User: The target is a tautomerase, or possibly one domain of a larger protein, with this sequence: MPLIRVDVTEAFTKETTRQILDVIHHQVVDVFKVPKGDRYQILSRHSQDELILEDTGLGFERTANRISIQVFSRPRAKEDKVKFYKGVVTQLEQELGIQGKDVLISIFENSDADWSFGFGEAQFLTGDL
The starting template is an antibody Fv, given as VH and then VL: VH: EVQLEESGPELVKPGASVKISCKASGYDFTDYHLNWLRQKPGQGLEWIGWVHTENPFINEKFKDKATLTADTSSSIVYMHLSSLTSDDNAVYFCTRLSDDDDHSYWGEGTLLTVSS VL: DILMTQTPLSLPVSLGDQASISCRSSQSIEYSYEYSKLEWYLQKPGQSPTLLIYKASNRASGVPDRFSGSGSGTDFTLKISRVEAEDLGVYYCFQRLRLPYTFGAGTKLEVK

Predicted complex (target, then binder):
């Protein structure tokens, strides 16, 4: 049940941003084997000056079309994370022409106790999930 | 009412360049891509690419032929075609393609004739 | 590139006949395990193409119910239950899943 936060610049159309969210969900379903009804996504658009992504000395320059993807999830296998990064970038490129150098992905792992899906209850602890 | 108004027919000499335009109205120009397509006489449809502000995508087949730009203040997209030959004779359409819905809008086409 | 193969390329009919046009994609165009990004267009002589079907099976507004689209993944069909004179022209299938977007070569629907 990953919670996804996507931060983009204002260079993208509403059509493109919807498709970015769909790509990420497709990969969550395909790679993490999540039911397709478990979709939790927040999209935020920023002016170019309000989304700063550098290259960490890796030797590439990002463009105005940069994207930050934050994934909050209970633990996932290392090999599934690597597959997710590659799958997201490949699909974004094939469907939307988004370059891989513009995509930052970070996964934040947490536990059963770190989730409340509603009513102030911890559904992973109560056994409802 | 969504409308796409293409520039008029062009008659040009081999080796020249041409810039054709598509003016959009009736919607927020910055919310959608505008696409260019080619249809040679008696042939099918080919997708050239799209443009949104500073974000063009060109079909690899046309990378050395077409350059797509936009002027957001006037809601006009442009296609620049270079090094023209008779192989470039075609009708060129601008379109706002469907986005998984029935909202598909097409210009009437711009006839380009490259004469010797 | 995804190759879209239409059959037949020419379809002569008598008015009132049923017509059927096939479209195959070289790879799956299923989107998000939900639907295929397959569209059907009709281009009448001297006109711009018009959308008939989106998402493989959804009729666009104003399209008569004698038009129906079906199929998923790689195999798609457009059917016209009773061909009328206004239906004559060239039909194109179109995939909008992966860049570059690609059309089929077209099927000319014409009177015998």
């Amino acid at each position: 049940m990953p919670l996804i936060r996507v931060d983009v610049t204002e260079a993208f159309t509403k059509e493109t941003t919807r498709q970015i969210l769909d790509v990420i969900h497709h990969q969550v379903v395909d790679v993490f084997k999540v039911p397709k009804g478990d979709r939790y996504q927040i999209l935020s658009r920023h002016s170019q000056d309000e989304l700063i992504l550098e290259d960490t000395g890796l030797g590439f320059e990002r463009t105005a079309n940069r994207i930050s993807i934050q994934v909050f999830s209970r633990p996932r296998a290392k090999e599934d994370k690597v597959k997710f990064y590659k799958g997201v970038v490949t699909q974004l490129e094939q469907e939307l022409g988004i370059q891989g150098k513009d995509v930052l992905i970070s996964i934040f792992e947490n536990s059963d106790a770190d989730w409340s899906f509603g009513f102030g209850e911890a559904q992973f602890l109560t056994g409802d999930l | 009412e969504v409308q796409l108004e293409e520039s008029g027919p062009e008659l040009v000499k081999p080796g020249a360049s041409v810039k054709i335009s598509c003016k959009a109205s009736g919607y927020d120009f910055t919310d959608y891509h505008l696409n260019w397509l080619r249809q040679k006489p008696g042939q099918g449809l080919e997708w050239i690419g799209w443009v949104h502000t500073e974000n063009p995508f060109i079909n690899e087949k046309f990378k050395d032929k077409a350059t797509l730009t936009a002027d957001t203040s006037s809601s006009i997209v442009y296609m620049h075609l270079s090094s023209l030959t008779s192989d470039d004779n075609a009708v060129y359409f601008c379109t706002r393609l469907s986005d998984d819905d029935d909202h598909s809008y097409w210009g009437e086409g711009t006839l380009l004739t490259v004469s010797s | 590139d995804i190759l879209m193969t239409q059959t037949p390329l020419s379809l002569p009919v008598s008015l009132g006949d049923q017509a059927s046009i096939s479209c195959r994609s070289s790879q799956s165009i299923e989107y998000s395990y939900e639907y295929s990004k397959l569209e059907w267009y009709l281009q009448k002589p001297g006109q711009s193409p018009t959308l008939l079907i989106y998402k493989a099976s959804n009729r666009a507004s104003g399209v008569p119910d004698r038009f129906s689209g079906s199929g998923s993944g790689t195999d798609f069909t457009l059917k016209i239950s009773r061909v009328e004179a206004e239906d004559l022209g060239v039909y194109y299938c179109f995939q909008r899943l992966r860049l570059p977007y690609t059309f089929g070569a077209g099927t000319k629907l014409e009177v015998k």
Which part of the target does it cover?

Reply: Mostly a helical face running from target Lys14 to Asp30, plus the short stretch from Gln94 to Gly97 and nearby loop residues such as Ala11, Thr13 and Asn65. VH sits over Thr13, Lys14, Glu15 and Arg18, and VL over Asp22, His26, Val29, Asp30 and Gln94 to Leu96. The patch mixes charges: Glu15, Asp22 and Glu95 are acidic, Lys14 and Arg18 basic. Antibody residues are counted straight along each chain. The structures and the binding outcomes discussed here are all computational predictions, not measurements, and no experiment has tested them.

User: Take a variant with four VL replacements: tyrosine 31 to methionine, serine 32 to arginine, tyrosine 33 to asparagine and arginine 98 to methionine. In the template, Tyr31 hydrogen-bonds to target Asp22, Ser32 makes slight contact with Asp22 and His26, Tyr33 packs against His26, Val29 and Asp30, and Arg98 hydrogen-bonds to Gln94. What is the expected binding outcome?

Reply: Likely much impaired relative to the template, which stays as it is. VL Arg32 gains a salt bridge with target Glu95, but Met31 and Asn33 lose nearly everything their tyrosines held, and Met98 keeps only packing on Gln94. The lost tyrosine contacts plausibly outweigh the new charge pair, though four changes at once leave the blame unassigned.

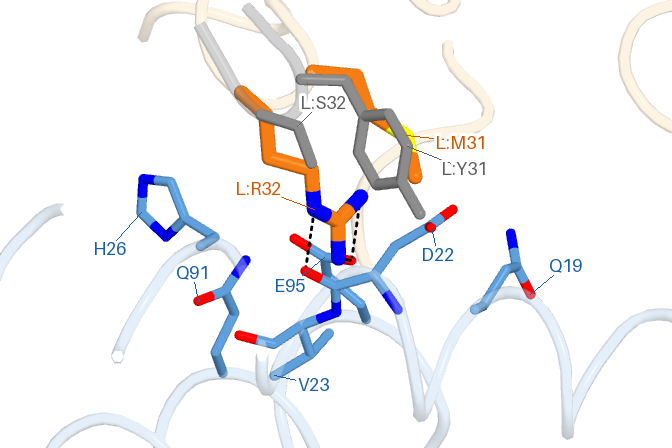
VL serine 32 to arginine and tyrosine 31 to methionine near target Asp22, His26 and Glu95, with old side chains gray, new ones orange and target residues blue. Each close-up shows one of several predicted models, with close polar atoms joined by dashes; the text goes by what most predictions agree on, which may be fewer bonds.

User: On that same starting template, does VH glutamate 54 to glycine do anything to binding at all? Glu54 has no steady contact with the target.

Reply: Not really; it is predicted to be neutral, and the template is kept. Gly54 makes no steady contact either. Nearby, VH Asn55 loses its hydrogen bond to target Asn65, while the backbone of VH His33 gains one to Glu15. A side chain that touches nothing probably has little to lose.

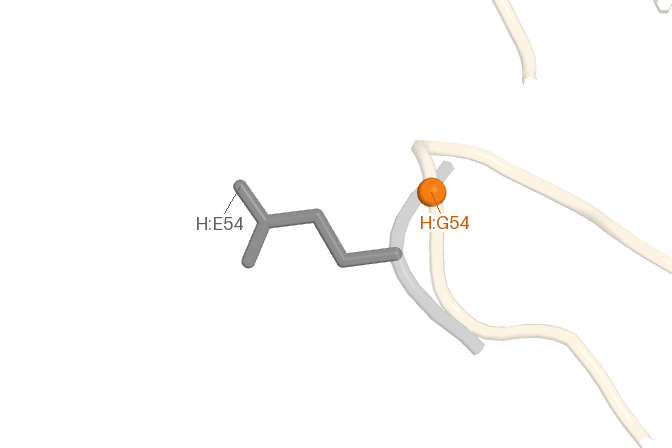
VH glutamate 54 to glycine, with no target residue close enough to be drawn.

User: Does VH aspartate 31 to tyrosine reduce the binder's affinity for the target? Asp31 packs against target Lys14 and forms a salt bridge with it.

Reply: Yes, it is predicted to reduce it, so the starting template still stands. Tyr31 still packs on Lys14 and gains a backbone-to-backbone hydrogen bond with Glu15, and VH His33 now hydrogen-bonds to Thr16. What tyrosine lacks is a negative charge to pair with the lysine, which is the likely cost.

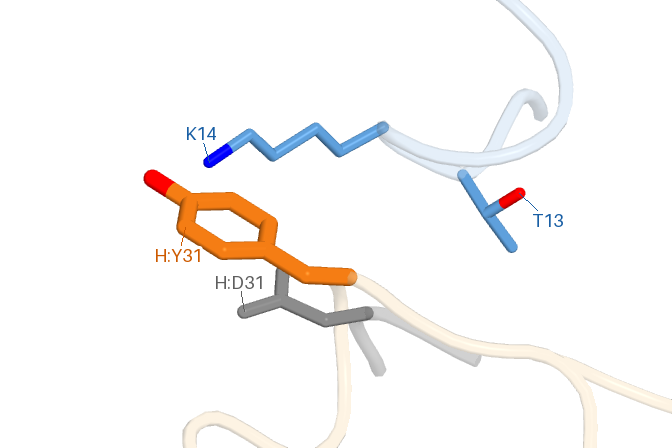
VH aspartate 31 to tyrosine beside target Thr13 and Lys14.

User: Next, a mixed variant: VH histidine 33 to asparagine, VH aspartate 99 to tyrosine, VL glutamate 34 to aspartate and VL tyrosine 101 to arginine. His33 packs on target Thr13. Asp99 bridges to Arg18 but sits close to the like-charged Glu15. The two VL residues make only slight contacts, with Lys36 and Glu95. What outcome is expected?

Reply: Likely comparable to the template, which is unchanged. VH Asn33 hydrogen-bonds to target Thr13 and Thr16, and VH Tyr99 packs across Glu15, Arg18 and Gln19 and hydrogen-bonds to Asp22. Against that, the Arg18 salt bridge goes, and VL Tyr31 loses its hydrogen bond to Asp22. Gains and losses may cancel, but the separate contributions can't be read from this variant.

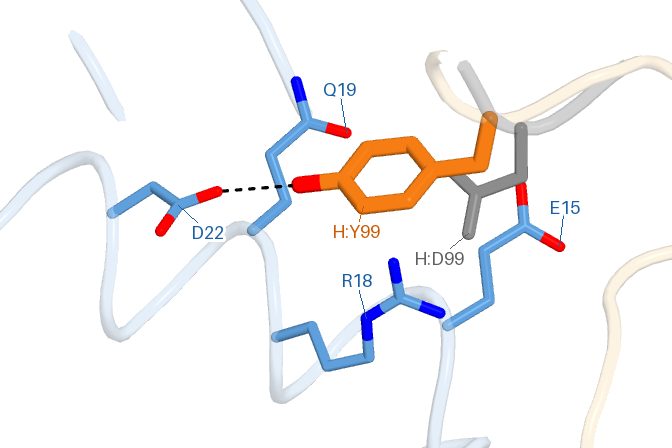
VH aspartate 99 to tyrosine among target Glu15, Arg18, Gln19 and Asp22.

User: What about VH aspartate 31 to tyrosine again, now with VH asparagine 55 to leucine, VL arginine 98 to lysine and VL leucine 99 to glycine? Asn55 hydrogen-bonds to target Asn65, Arg98 to Gln94, and Leu99 packs on Glu95 and Leu96. Does this do anything to binding?

Reply: Yes, it is predicted to weaken it by a wide margin, and the template is retained. Tyr31 again has no salt bridge with Lys14, Leu55 and Lys98 keep packing but not their hydrogen bonds, and Gly99 holds only its backbone pairing with Gln94. The tyrosine is predicted to be harmful alone; losing leucine's nonpolar side chain may add to that, but no variant isolates it.

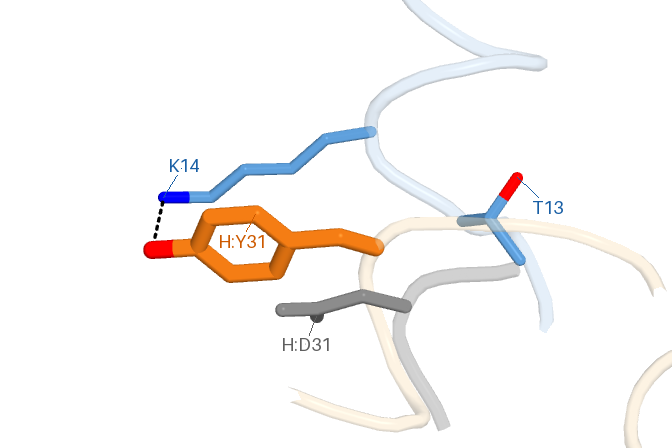
VH aspartate 31 to tyrosine, from the four-replacement variant, beside target Thr13 and Lys14.

User: Does VL arginine 98 to glutamate, on its own, reduce affinity? Arg98 packs on target Gln94 and hydrogen-bonds to it.

Reply: No, the prediction leaves it as it is, and the template too. Glu98 still packs on Gln94 without the hydrogen bond, while VH Asp100 picks up a salt bridge with Arg18. The retained packing may be enough here, since reversing the charge costs nothing visible.

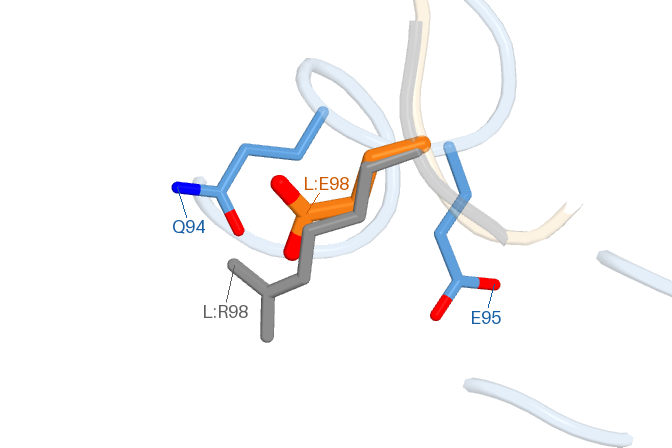
VL arginine 98 to glutamate near target Gln94 and Glu95.

User: VL serine 32 to arginine appeared in the first variant. What is expected when it is the only replacement? Ser32 just grazes target Asp22 and His26.

Reply: Likely impaired relative to the template, which is not replaced. Arg32 does form a salt bridge with target Asp22, but it also comes near Arg39, another positive charge, and VH Asn55 loses its hydrogen bond to Asn65. Repulsion from Arg39 is a plausible part of the cost.

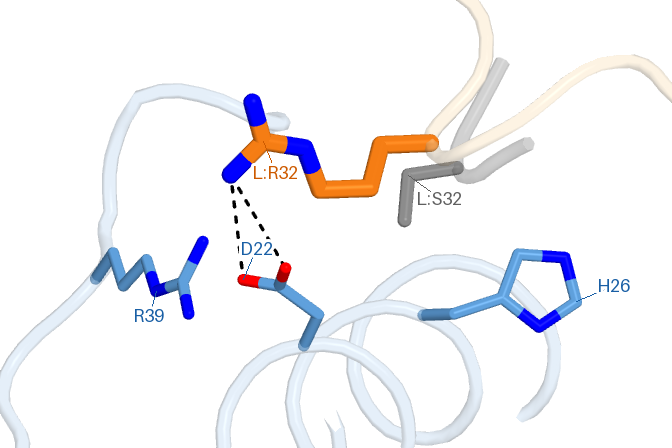
VL serine 32 to arginine near target Asp22, His26 and Arg39.

User: Does VH asparagine 55 to aspartate do anything? Asn55 hydrogen-bonds to target Asn65.

Reply: Not really; the predicted effect is neutral and the template remains. Asp55 keeps the hydrogen bond to Asn65, and the backbone of VL Tyr33 gains one to Lys36. The two side chains are similar in size and both polar, which probably explains the tolerance.

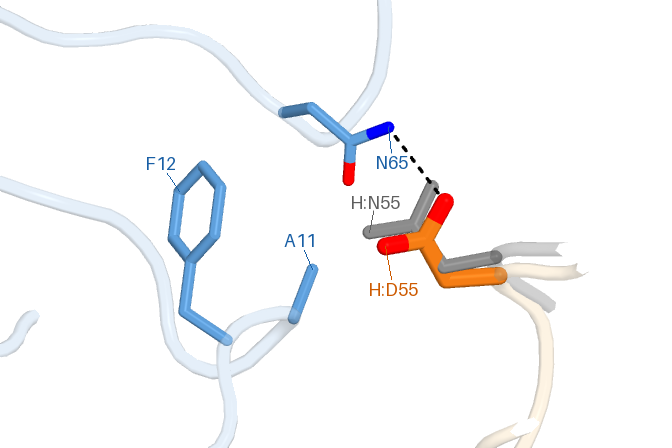
VH asparagine 55 to aspartate near target Ala11, Phe12 and Asn65.

User: Does VH aspartate 100 to leucine reduce the affinity? Asp100 has no steady contact in the template.

Reply: No, it is predicted to raise it, and this variant becomes the new template. Leu100 packs on target Glu15, which VH Ser98 and the backbone of VH Asp99 now also hydrogen-bond. VL Tyr31 adds packing on Gln19, while VH Asp31 and His33 lose packing on Lys14 and Thr13. A nonpolar side chain probably suits this spot better than a charge with no steady partner.

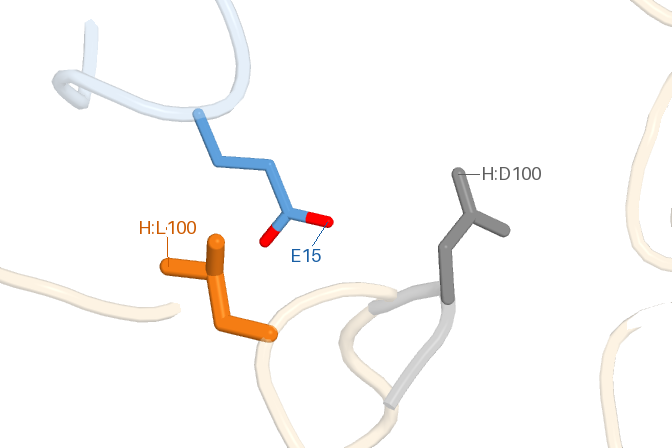
VH aspartate 100 to leucine against target Glu15, with the old binder laid onto the new pose.

User: With Leu100 in place, what is expected from VL tyrosine 31 to arginine? Tyr31 packs on target Gln19 and Asp22 and hydrogen-bonds to Asp22.

Reply: Likely impaired relative to the Leu100 template, which is kept. Arg31 forms a salt bridge with target Glu95 and still packs on Gln19, but its contacts with Asp22 are gone, and VH Trp50 loses its packing on Leu96. One new charge pair seems not to repay those losses.

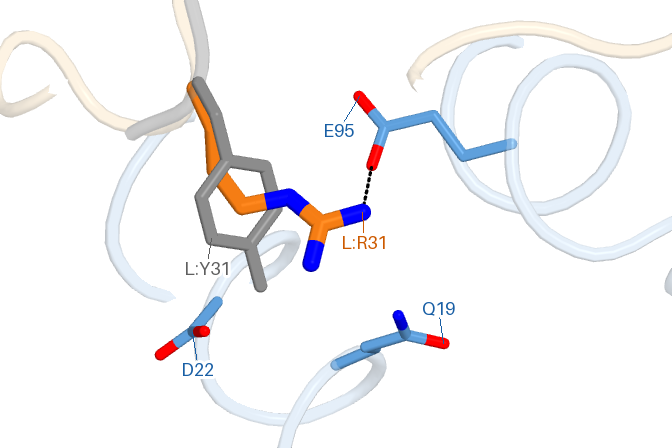
VL tyrosine 31 to arginine near target Gln19, Asp22 and Glu95.

User: Does VH histidine 33 to asparagine, alone on the Leu100 template, do anything to binding? His33 now makes only light contact with target Thr13 and Thr16.

Reply: Not really; it is predicted to be neutral, and the template holds. Asn33 hydrogen-bonds to both threonines and packs on Glu15, with its backbone bonding there too. Yet the hydrogen bonds from VH Ser98 and the Asp99 backbone to Glu15 disappear, so the smaller polar side chain may simply trade one set of contacts for another.

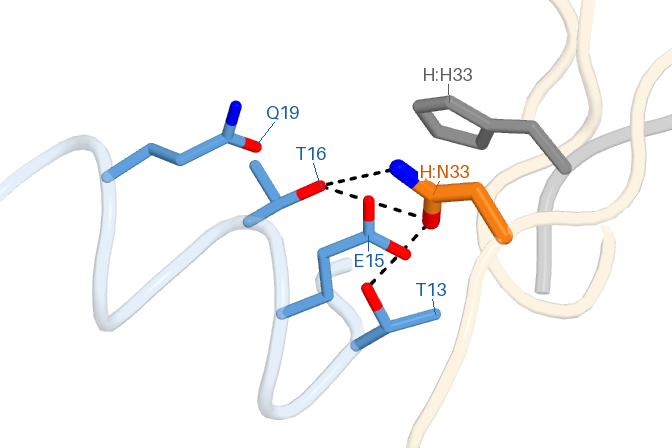
VH histidine 33 to asparagine near target Thr13, Glu15, Thr16 and Gln19.

User: Does VL tyrosine 33 to glycine reduce affinity? Tyr33 packs on target His26, Val29 and Lys36.

Reply: No, it is predicted to leave it as it is, so Tyr33 stays in the template. Gly33 only brushes His26 and Lys36. Losing an aromatic ring usually costs something, so this one probably contributes little; the contacts don't show why.

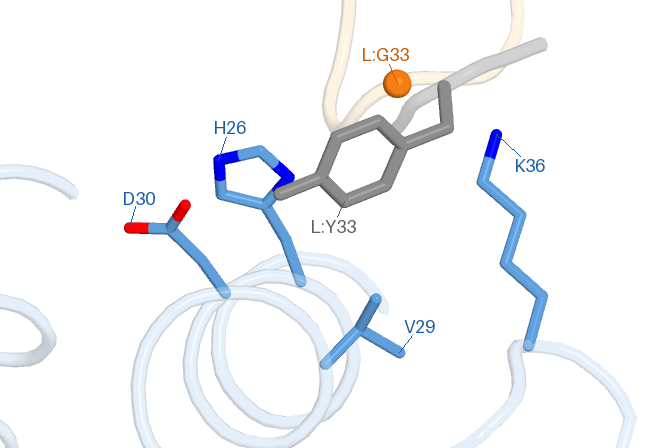
VL tyrosine 33 to glycine near target His26, Val29, Asp30 and Lys36.

User: What is the expected outcome of VH serine 98 to lysine? Ser98 hydrogen-bonds to target Glu15.

Reply: Likely far worse than the template, which is unchanged. Lys98 hardly meets Glu15 despite its opposite charge. The hydrogen bond from the Asp99 backbone and the packing of VH Leu100 on Glu15 vanish as well. Lysine is much larger than serine, so crowding may be what upsets this loop.

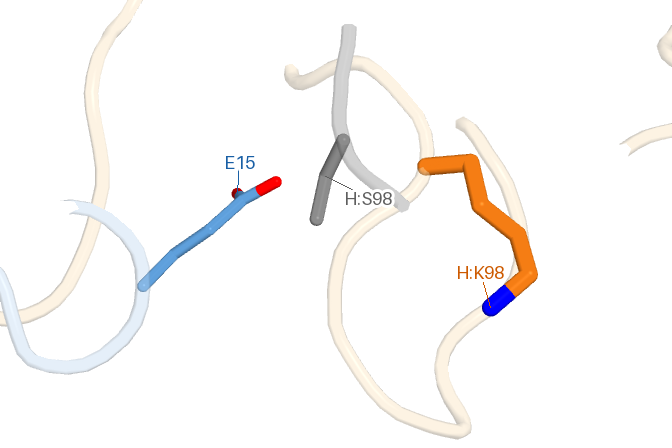
VH serine 98 to lysine beside target Glu15.

User: Now VH threonine 30 to tyrosine, VH histidine 33 to leucine, VL tyrosine 33 to leucine and VL tyrosine 101 to lysine. Thr30, His33 and VL Tyr101 make light contacts, and VL Tyr33 packs on target His26, Val29 and Lys36. Does this set change binding?

Reply: Yes, it is predicted to weaken it, and the Leu100 template continues. VH Leu33 packs on target Thr13 and Glu15, but its side chain cannot hydrogen-bond to the threonines. VH Tyr30 adds little, and VL Leu33 and Lys101 have no steady contact. That missing polarity at VH 33 may matter, but the set doesn't isolate it.

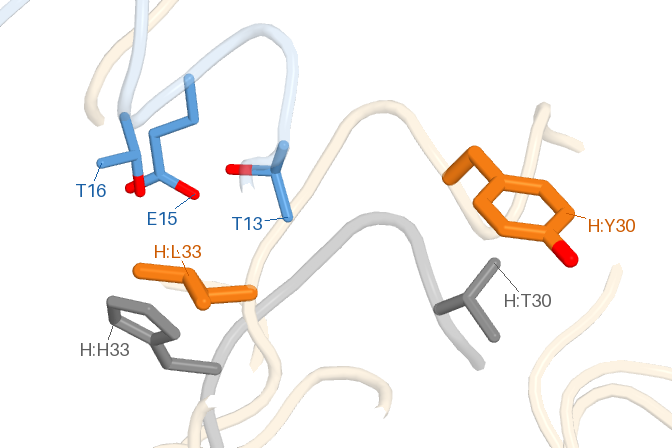
VH histidine 33 to leucine and threonine 30 to tyrosine near target Thr13, Glu15 and Thr16.

User: Does a VH set of tryptophan 50 to proline, histidine 52 to isoleucine, phenylalanine 57 to threonine and leucine 100 to histidine reduce affinity? Trp50 packs on target Leu96, His52 on Thr13 with a hydrogen bond to the Ala11 backbone, Phe57 on Gly97 and Leu100 on Glu15.

Reply: Yes, it is predicted to reduce it severely, and the template survives intact. Pro50 and Ile52 have no steady contact, Thr57 still reaches Gly97, and His100 shifts to Arg18. VH Asp31 regains its salt bridge with Lys14, evidently not enough. Losing the large aromatic at 50 and the polar group at 52 is a likely cause, though the shares are unknown.

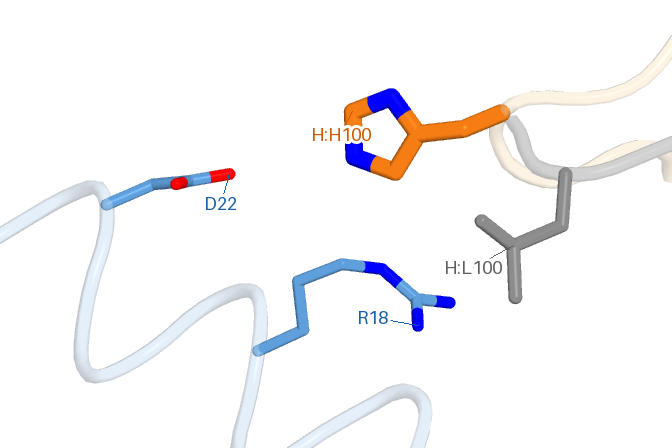
VH leucine 100 to histidine near target Arg18 and Asp22, with the old binder laid onto the new pose.

User: Consider VH histidine 33 to asparagine, glutamate 54 to glycine and histidine 103 to asparagine, together with VL tyrosine 31 to arginine. VH His33 touches target Thr13 and Thr16 lightly, Glu54 and His103 have no steady contact, and VL Tyr31 hydrogen-bonds to Asp22. What is expected?

Reply: Likely improved relative to the template, so all four are carried forward alongside Leu100. VL Arg31 now forms salt bridges with both target Asp22 and Glu95, where alone it bridged only to Glu95. VH Asn33 hydrogen-bonds to Thr13 and Thr16, and VH Asp31 packs on Lys14 again. Gly54 barely meets Ala11, and Asn103 touches nothing. Pairing one positive charge with two acids may help, but the gain belongs to the combination.

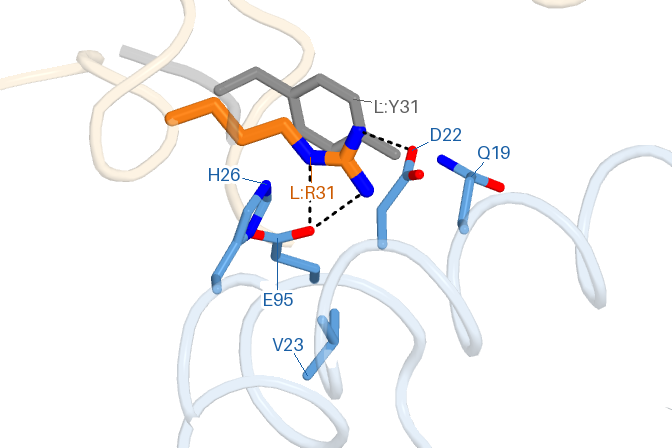
VL tyrosine 31 to arginine, from the four-replacement variant, near target Gln19, Asp22, His26 and Glu95.

User: On this newer template, does VH phenylalanine 57 to tyrosine do anything? Phe57 packs on target Gly97.

Reply: Not really; it is predicted to be neutral, and Phe57 is kept. Tyr57 packs on Gly97 just the same. Both are aromatic and similar in size, and the added hydroxyl gains no listed partner.

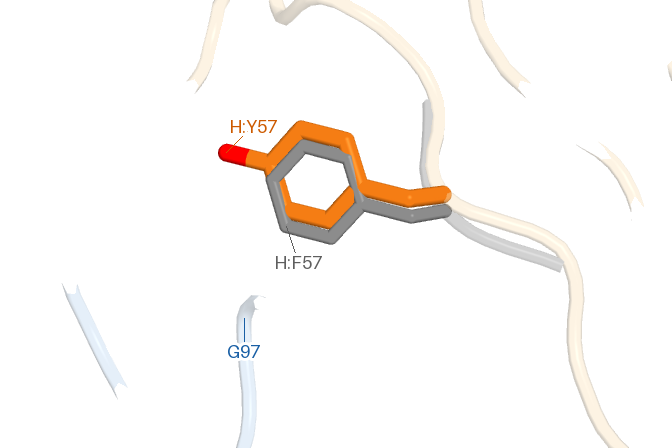
VH phenylalanine 57 to tyrosine against target Gly97.

User: Which design is the overall best, then?

Reply: The template just used, with VH Asn33, Gly54, Leu100 and Asn103 and VL Arg31. It is predicted to bind far better than the starting antibody, with a confidently modeled interface.
The final design, VH and then VL: VH: EVQLEESGPELVKPGASVKISCKASGYDFTDYNLNWLRQKPGQGLEWIGWVHTGNPFINEKFKDKATLTADTSSSIVYMHLSSLTSDDNAVYFCTRLSDLDDNSYWGEGTLLTVSS VL: DILMTQTPLSLPVSLGDQASISCRSSQSIERSYEYSKLEWYLQKPGQSPTLLIYKASNRASGVPDRFSGSGSGTDFTLKISRVEAEDLGVYYCFQRLRLPYTFGAGTKLEVK

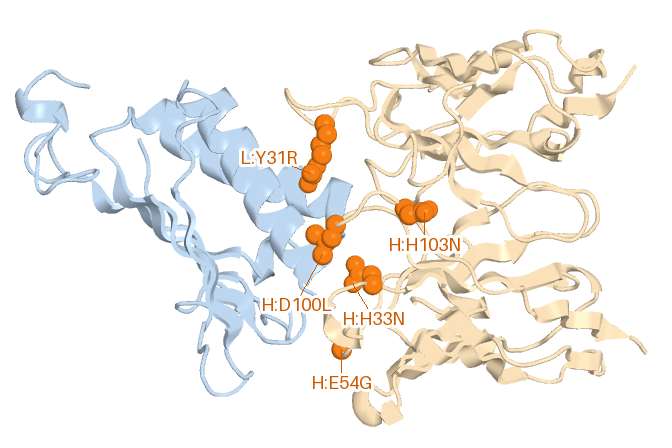
The whole final complex, with the target pale blue, the binder pale orange and the side chains that differ from the start as orange spheres.

User: What does this target want from a binder?

Reply: The predictions favor a VH that reads the Thr13 to Arg18 stretch closely. Position 31 suits aspartate near target Lys14; tyrosine is predicted to be worse there. Position 33 accepts histidine or asparagine, while leucine appears only in a losing set. Position 98 should stay small, since lysine is predicted to be very costly, and position 100 favors nonpolar leucine over aspartate. Trp50 and His52 look worth keeping for Leu96, Ala11 and Thr13, though they were lost only together. Position 57 takes either phenylalanine or tyrosine, and 55 either asparagine or aspartate.

In VL, position 31 depends on its surroundings: arginine is predicted to hurt alone but belongs to the winning combination, where it pairs with both Asp22 and Glu95. Position 32 favors small serine over arginine, so a positive charge near acidic residues is no guarantee. Leu99 supplies packing on Glu95 and Leu96, and its loss is seen only in a losing set. Positions 33 and 98 look forgiving, as glycine and glutamate there are predicted to be neutral. The things to avoid are bulk at VH 98, loss of the charge at VH 31, and judging a replacement by one new salt bridge without checking what it displaces.